# Changes to a minibinder against a DUF2750 protein

The target was a DUF2750 domain-containing protein from Salinisphaeraceae. Its site spanned helix, strand and loop residues, mixing hydrophobic side chains with polar and charged ones.

Target sequence: MDDTENANTRAERFLREAADNQQVWGLTDGDGWAVCGDDDITTVVLWSQRPEAEAALPRFPGYATAAIEFVTLVEAILPALARHGVWVGANLTPELAGLDLDPEELRAALQDSRS

Starting binder, 78 residues: MDFADREIIEEIEEFLERNPDFSSWFSWLYKLMLRRARRAYEAMRRNGASEEEIARLRERVERELREFLEELEELASR

A model of the two together, with the target as the first chain:
Amino acid sequence: MDDTENANTRAERFLREAADNQQVWGLTDGDGWAVCGDDDITTVVLWSQRPEAEAALPRFPGYATAAIEFVTLVEAILPALARHGVWVGANLTPELAGLDLDPEELRAALQDSRS
Amino acid sequence: MDFADREIIEEIEEFLERNPDFSSWFSWLYKLMLRRARRAYEAMRRNGASEEEIARLRERVERELREFLEELEELASR
Repeated sequence: MDDTENANTRAERFLREAADNQQVWGLTDGDGWAVCGDDDITTVVLWSQRPEAEAALPRFPGYATAAIEFVTLVEAILPALARHGVWVGANLTPELAGLDLDPEELRAALQDSRS
Repeated sequence: MDFADREIIEEIEEFLERNPDFSSWFSWLYKLMLRRARRAYEAMRRNGASEEEIARLRERVERELREFLEELEELASR
């Protein structure tokens, strides 16, 4: 019964752990990056810890975890996602439940999480 | 391509080939742009859009691709 984290808590942990680890984890098949959402909304899925990304692998046949450096995420990837109308799901459950985050707001929050 | 001039398509693809370190995220975003453009074009065709409406879609897509190429060139010049 106990869901140890709600959606806001998962997002806050993403911010803290991405800064602490200086990396996050996505899923790639060598050609593209894993997304969820419908035809109208594209959401890239990222996790602050590799085992959590691995827990989502059953939903993404043929994909594997890949590390993304914190600086690359903040300085290049999130700005590009924002320009292209792509959202971020941060620390979603293995069922891919959680909030779709605005990449520009996420970028700003990650910069604020630097110690 | 039906939704954009092949010249801009070729320029972007040549740029990505010359700059592989750029790489998987921007190549993926490019593919996303093309997929969205193709979907919009096909929806217009299914709904009987006029030639003028299709030309406006092509113009918008080509502008977006030019801006994307400029983004790539700016990042490569750092």

The structures and outcomes here are model predictions, and none was tested experimentally. Each mutant was made from the current lead, initially the starting binder. Changed positions are always the binder's, and the residues they touched are the target's.

## 1. Positions 24, 36 and 71

The changes were S to T at position 24, R to Y at position 36 and E to I at position 71. On binder helix 2, S24 had hydrogen-bonded to target W33, and R36 to the backbone of H84 and G85. On helix 3, E71 had formed a salt bridge with R83.

In this mutant, the predicted bond with the target was far weaker than in the current lead. No reliable pose emerged, perhaps because the polar links from both charged residues were gone.

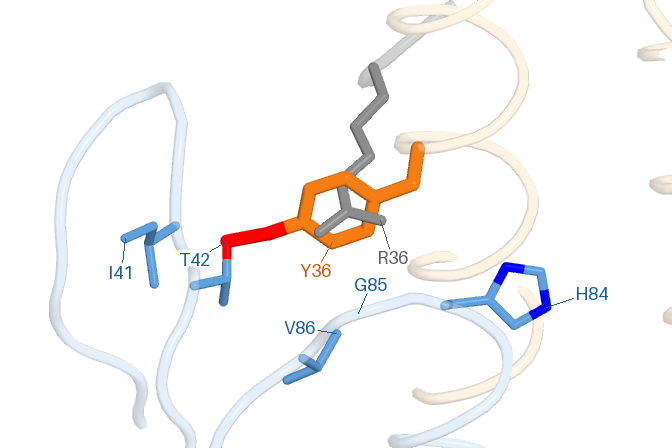
R to Y at position 36 near target T42, H84 and G85, with the old side chain gray, the new one orange and target residues blue. Only one of the repeated predictions is pictured each time, with dashes for its possible hydrogen bonds; a bond that most other predictions lack is treated as absent in the text.

## 2. Positions 33 and 64

This mutant changed M to I at position 33 and E to Y at position 64. M33 on helix 2 had rested against target H84, while E64 on helix 3 had no lasting partner.

Basically, the pair pushed predicted binding upward, and the mutant became the current lead. I33 only grazed H84, but Y64 lay against it and made a hydrogen bond. Tyrosine offers both a ring and a hydroxyl, which plausibly suited the histidine.

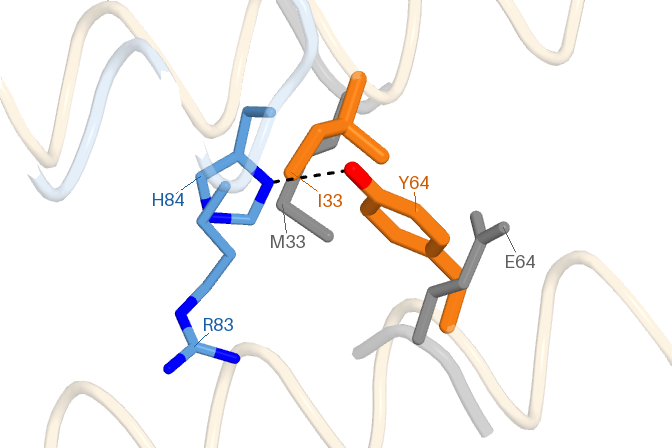
E to Y at position 64 and M to I at position 33, near target R83 and H84.

## 3. Positions 32, 33 and 71

The changes were L to T at position 32, I to H at position 33 and E to T at position 71. L32 on helix 2 had contacted target T42, I33 had grazed H84, and E71 had paired with R83 and hydrogen-bonded to H84.

In terms of predicted binding, this was a large step backward. The pose was uncertain, and losing a hydrophobic contact or the salt bridge could each have contributed.

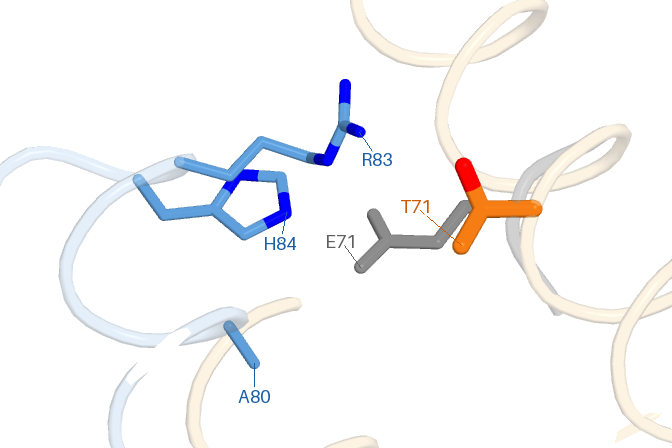
E to T at position 71, overlaid on the earlier pose near target A80, R83 and H84.

## 4. Positions 26, 29 and 64

This mutant changed F to Y at position 26, L to K at position 29 and Y to K at position 64. On helix 2, F26 had touched target A80, while L29 had shared H84 with binder Y64.

The modelled bond was far weaker than in the current lead, with no dependable placement. Charged lysines were probably poor substitutes for the leucine and aromatic ring around the histidine.

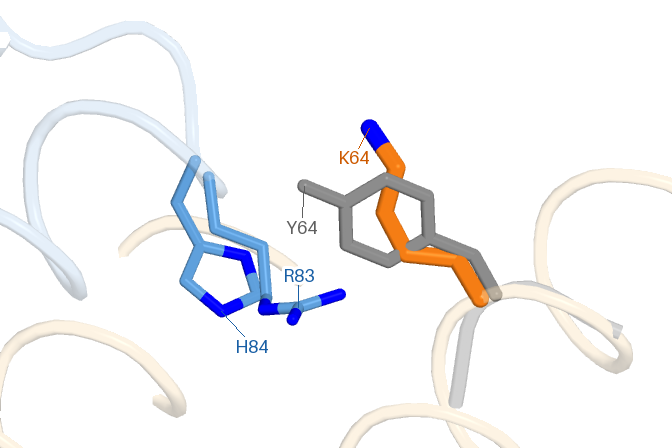
Y to K at position 64, overlaid on the earlier pose near target R83 and H84.

## 5. Positions 24, 25 and 36

The changes were S to W at position 24, W to Y at position 25 and R to L at position 36. S24 had hydrogen-bonded to target W33, and R36 to T42 and the H84 and G85 backbone. W25 on helix 2 had nestled among W33, V44, I68, I77 and L81.

Together they pushed predicted binding sharply downward, leaving the pose unresolved. Crowding at 24, less hydrophobic coverage at 25 and lost hydrogen bonds at 36 were all possible causes.

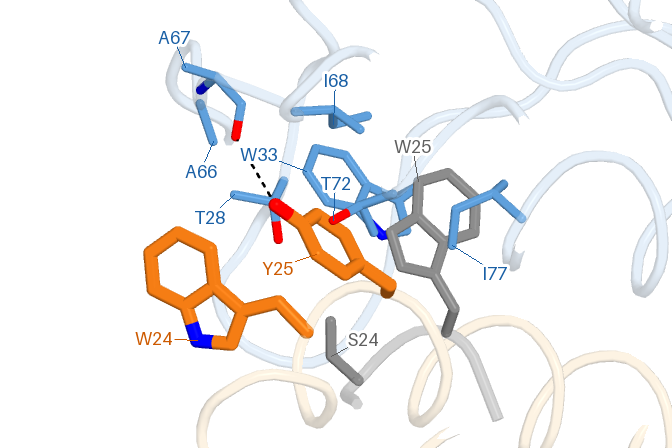
W to Y at position 25 and S to W at position 24, near target W33, I68 and I77.

## 6. Positions 31 and 33

This mutant changed K to H at position 31 and I to Y at position 33. K31 on helix 2 had formed a salt bridge with target D31, and I33 had brushed H84.

For computed binding, this was a step backward. Y33 still only brushed H84, and H31 did not hold D31, probably because histidine is shorter and mostly uncharged. Binder L29 gained target L81, but R36 lost its bond to G85, and R39 lost its packing and salt bridge with D39.

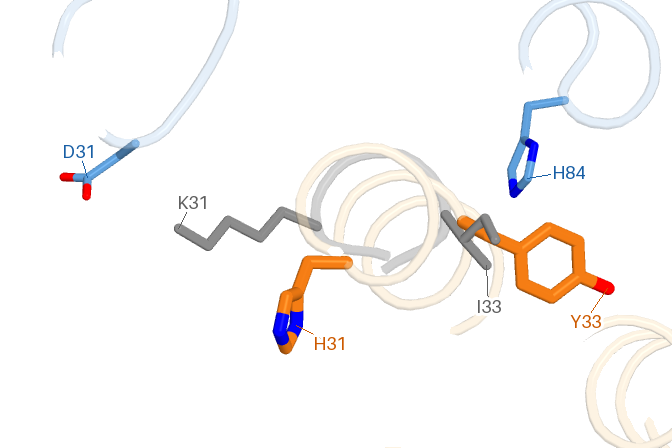
I to Y at position 33 and K to H at position 31, near target D31 and H84.

## 7. Positions 25 and 28

The changes were W to V at both positions 25 and 28. W25 had covered the hydrophobic patch around target V44 and I77. W28, a helical turn away, had lain against G32, W33, V35 and V44.

The mutant's expected bond with the target was far weaker than the current lead's. No trustworthy pose was found, and two small valines likely could not cover the same surface.

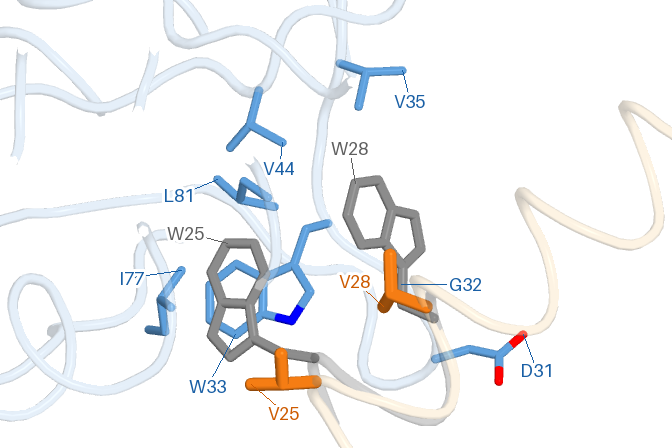
W to V at positions 25 and 28, overlaid on the earlier pose near target W33, V35, V44 and I77.

## 8. Positions 24 and 32

This mutant changed S to T at position 24 and L to Y at position 32. S24 had hydrogen-bonded to target W33, and L32 had leaned on T42.

Basically, the pair drove modelled binding far downward. T24 kept the hydrogen bond, Y32 reached V86 as well as T42, and I33 settled against H84. However, W25 lost L81 and R36 lost its bond to G85, suggesting that the bulky tyrosine displaced more useful contacts.

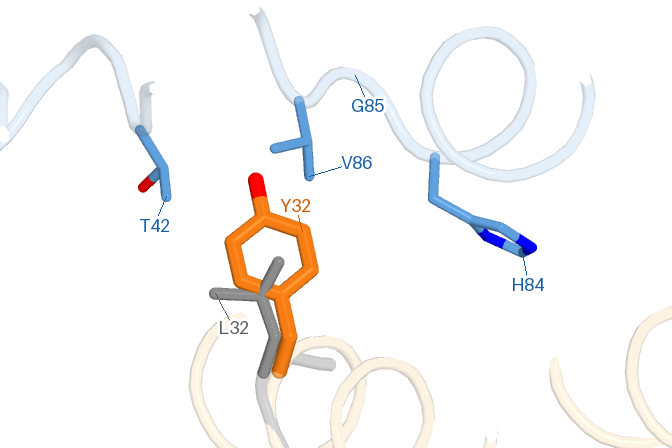
L to Y at position 32, near target T42, G85 and V86.

## 9. Positions 32 and 36

The changes were L to F at position 32 and R to G at position 36. Both old residues had contacted target T42, and R36 had also held the H84 and G85 backbone.

In terms of predicted binding, this was a major setback, with no clear pose. Glycine cannot replace arginine's side-chain hydrogen bonds and may have loosened the helix, while phenylalanine may have added crowding.

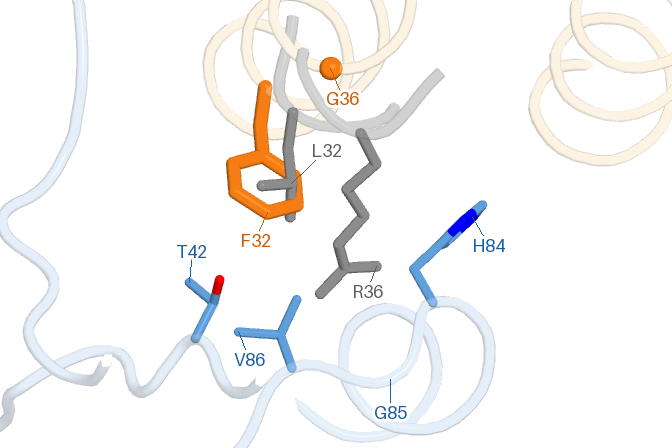
L to F at position 32 and R to G at position 36, near target T42, H84 and G85.

## 10. Positions 24, 25 and 29

This mutant changed S to M at position 24, W to M at position 25 and L to S at position 29. S24 had bonded to target W33, W25 had covered the hydrophobic patch, and L29 had touched H84.

Its computed bond was much weaker than the current lead's. The binder could not be placed reliably, possibly because positions 25 and 29 offered too little nonpolar surface.

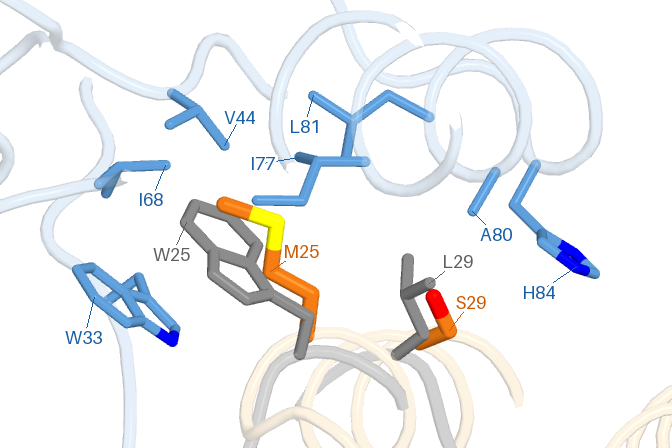
W to M at position 25 and L to S at position 29, overlaid on the earlier pose near target W33, I77 and H84.

## 11. Positions 32 and 71

The changes were L to D at position 32 and E to M at position 71. L32 had touched target T42, and E71 had made polar links to R83 and H84.

These pushed expected binding steeply downward and left the pose in doubt. Burying aspartate may have been costly, and methionine could not form the salt bridge.

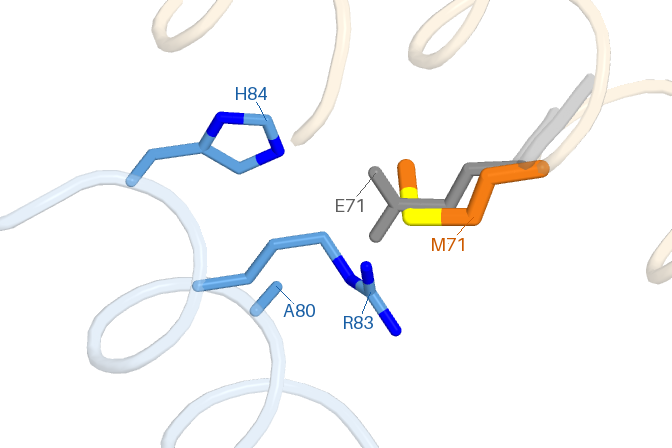
E to M at position 71, overlaid on the earlier pose near target R83 and H84.

## 12. Positions 31, 54 and 58

This mutant changed K to R at position 31, I to L at position 54 and R to K at position 58. K31 had paired with target D31. The other two, on helix 3, had no persistent contacts.

Predicted binding showed neither a clear gain nor a loss, so the current lead stayed. R31 kept the salt bridge and added a hydrogen bond to the D31 backbone, perhaps offset by binder R39 losing its bridge to D39.

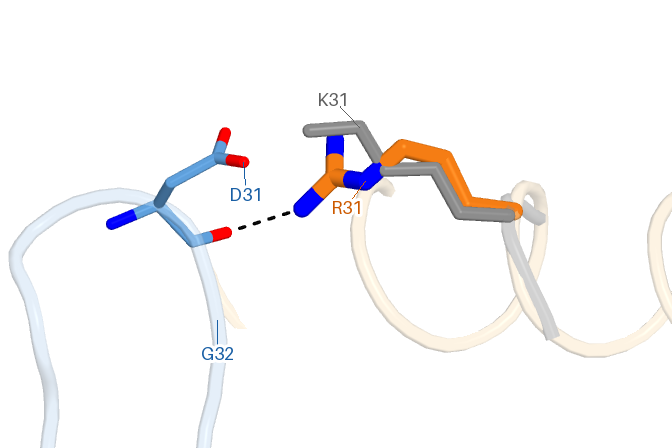
K to R at position 31, near target D31 and G32.

## 13. Positions 31 and 36

The changes were K to N at position 31 and R to A at position 36. K31 had paired with target D31, and R36 had hydrogen-bonded to T42, H84 and G85.

In this mutant, the modelled bond was far weaker than in the current lead. As in every mutant lacking R36, no convincing pose appeared. That suggested its hydrogen bonds mattered, although it was never changed alone.

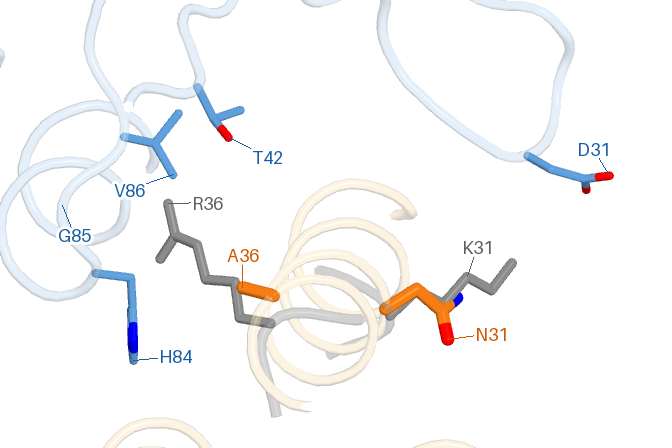
R to A at position 36 and K to N at position 31, near target D31, T42, H84 and G85.

## 14. Positions 25 and 31

This mutant changed W to V at position 25 and K to R at position 31. W25 had spanned the target's hydrophobic patch, and K31 had paired with D31.

Basically, predicted binding went far downward, with no settled pose. Since R31 had been tolerated in mutant 12, losing the broad tryptophan ring was the likelier cause.

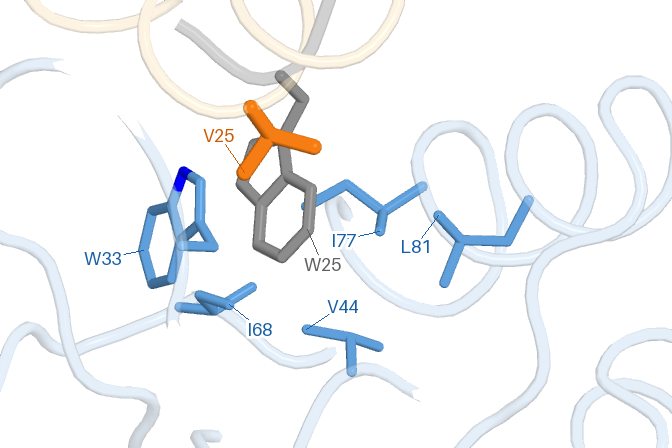
W to V at position 25, near target W33, V44, I68, I77 and L81.

## 15. Positions 26, 28 and 32

The changes were F to M at position 26, W to F at position 28 and L to V at position 32. F26 had touched target A80, W28 had covered G32, W33, V35 and V44, and L32 had met T42.

In terms of computed binding, this was an improvement, and all three changes entered the current lead. M26 only skimmed A80, F28 kept its partners except G32, and V32 retained T42. The contacts did not explain the gain, though smaller, still hydrophobic side chains may have fitted more easily.

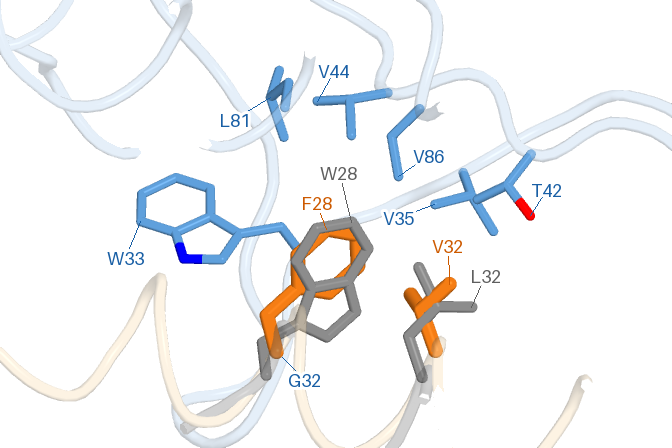
W to F at position 28 and L to V at position 32, near target W33, V35, T42 and V44.

## 16. Positions 64 and 75

This mutant changed Y to F at position 64 and L to M at position 75, both on helix 3. Y64 had lain against target H84 and hydrogen-bonded to it, while L75 had grazed R83.

The predicted bond was far weaker than in the current lead. Neither new residue kept a stable contact, and binder W25 lost I68. The tyrosine hydroxyl had probably held the ring in place, though the change at 75 may have contributed.

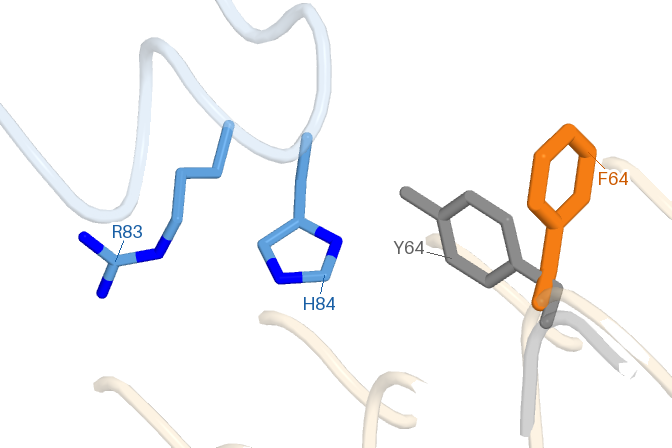
Y to F at position 64, near target R83 and H84.

## 17. Positions 24 and 62

The changes were S to D at position 24 and E to T at position 62. By now S24 only brushed target W33, and E62 on helix 3 had no regular partner.

The pair pushed modelled binding upward, making this mutant the current lead. D24 still only brushed W33 and T62 gained no partner, so the contacts left the improvement unexplained.

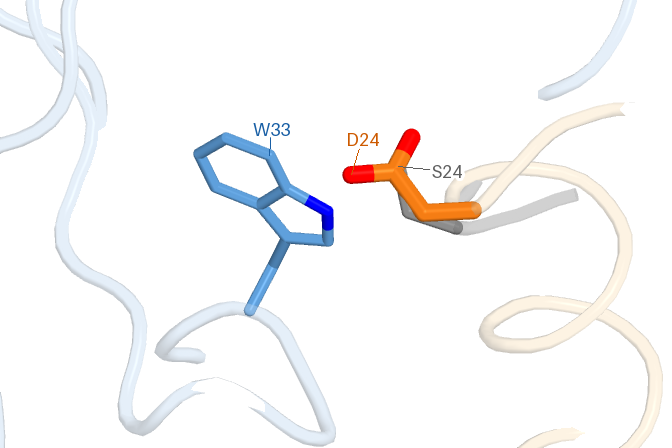
S to D at position 24, near target W33.

## 18. Positions 39 and 52

This mutant changed R to N at position 39 and E to G at position 52. R39 on helix 2 had held target D39 through packing, a salt bridge and a backbone hydrogen bond. E52 on helix 3 had no lasting contact.

Expected binding was about level with the current lead, which stayed. N39 scarcely reached D39 and G52 engaged nothing consistently, suggesting that this salt bridge was dispensable.

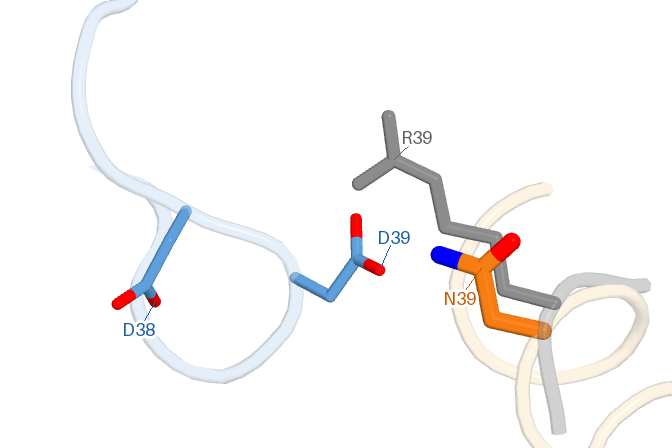
R to N at position 39, near target D38 and D39.

## 19. Positions 17 and 43

The changes were E to R at position 17 on helix 1 and A to R at position 43 on helix 2. Neither old residue had consistently touched the target.

The predicted bond was about as strong as in the current lead, and the changes were not kept. R17 found no partner. R43 formed a salt bridge with target D40, perhaps too exposed to water to add much.

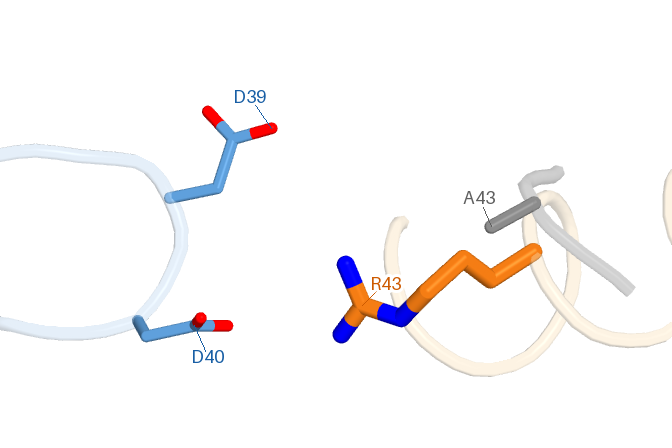
A to R at position 43, near target D39 and D40.

## The final design and what the target wants

Mutant 17 was the best overall, with far better predicted binding than the start. It carried I33 and Y64 from mutant 2, M26, F28 and V32 from mutant 15, and its own D24 and T62.

Final sequence: MDFADREIIEEIEEFLERNPDFSDWMSFLYKVILRRARRAYEAMRRNGASEEEIARLRERVTRYLREFLEELEELASR

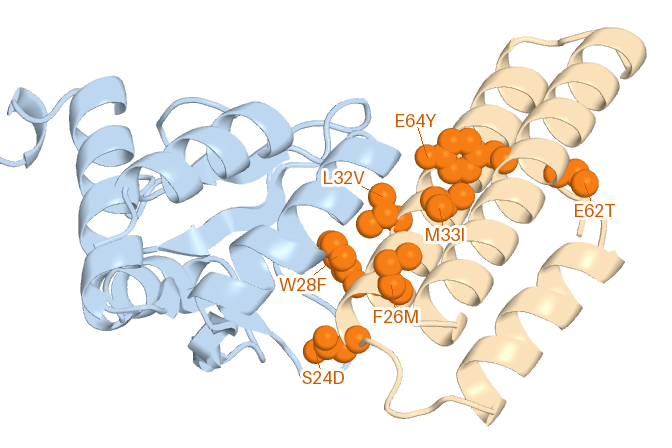
The final complex, with the target pale blue, the binder pale orange and side chains differing from the start as orange spheres.

Because changes always came in groups, preferences at single positions remain inferences. On helix 2, the predictions favored a hydrophobic face: tryptophan at 25 against target W33, V44, I68, I77 and L81, an aromatic ring at 28 against G32, W33, V35 and V44, and leucine at 29 against A80, L81 and H84. A modest aliphatic residue suited position 32.

Around that face, they favored arginine at 36 for the target's H84 and G85 backbone, and lysine or arginine at 31 for D31. Helix 3 contributed tyrosine at 64 and phenylalanine at 68 against H84, with glutamate at 71 linking R83 and H84. Salt bridges to target D39 and D40 appeared optional.

The predictions argued against shrinking binder W25, putting polar residues at 29, placing aromatic or polar residues at 32, removing the Y64 hydroxyl, or replacing R36 or E71.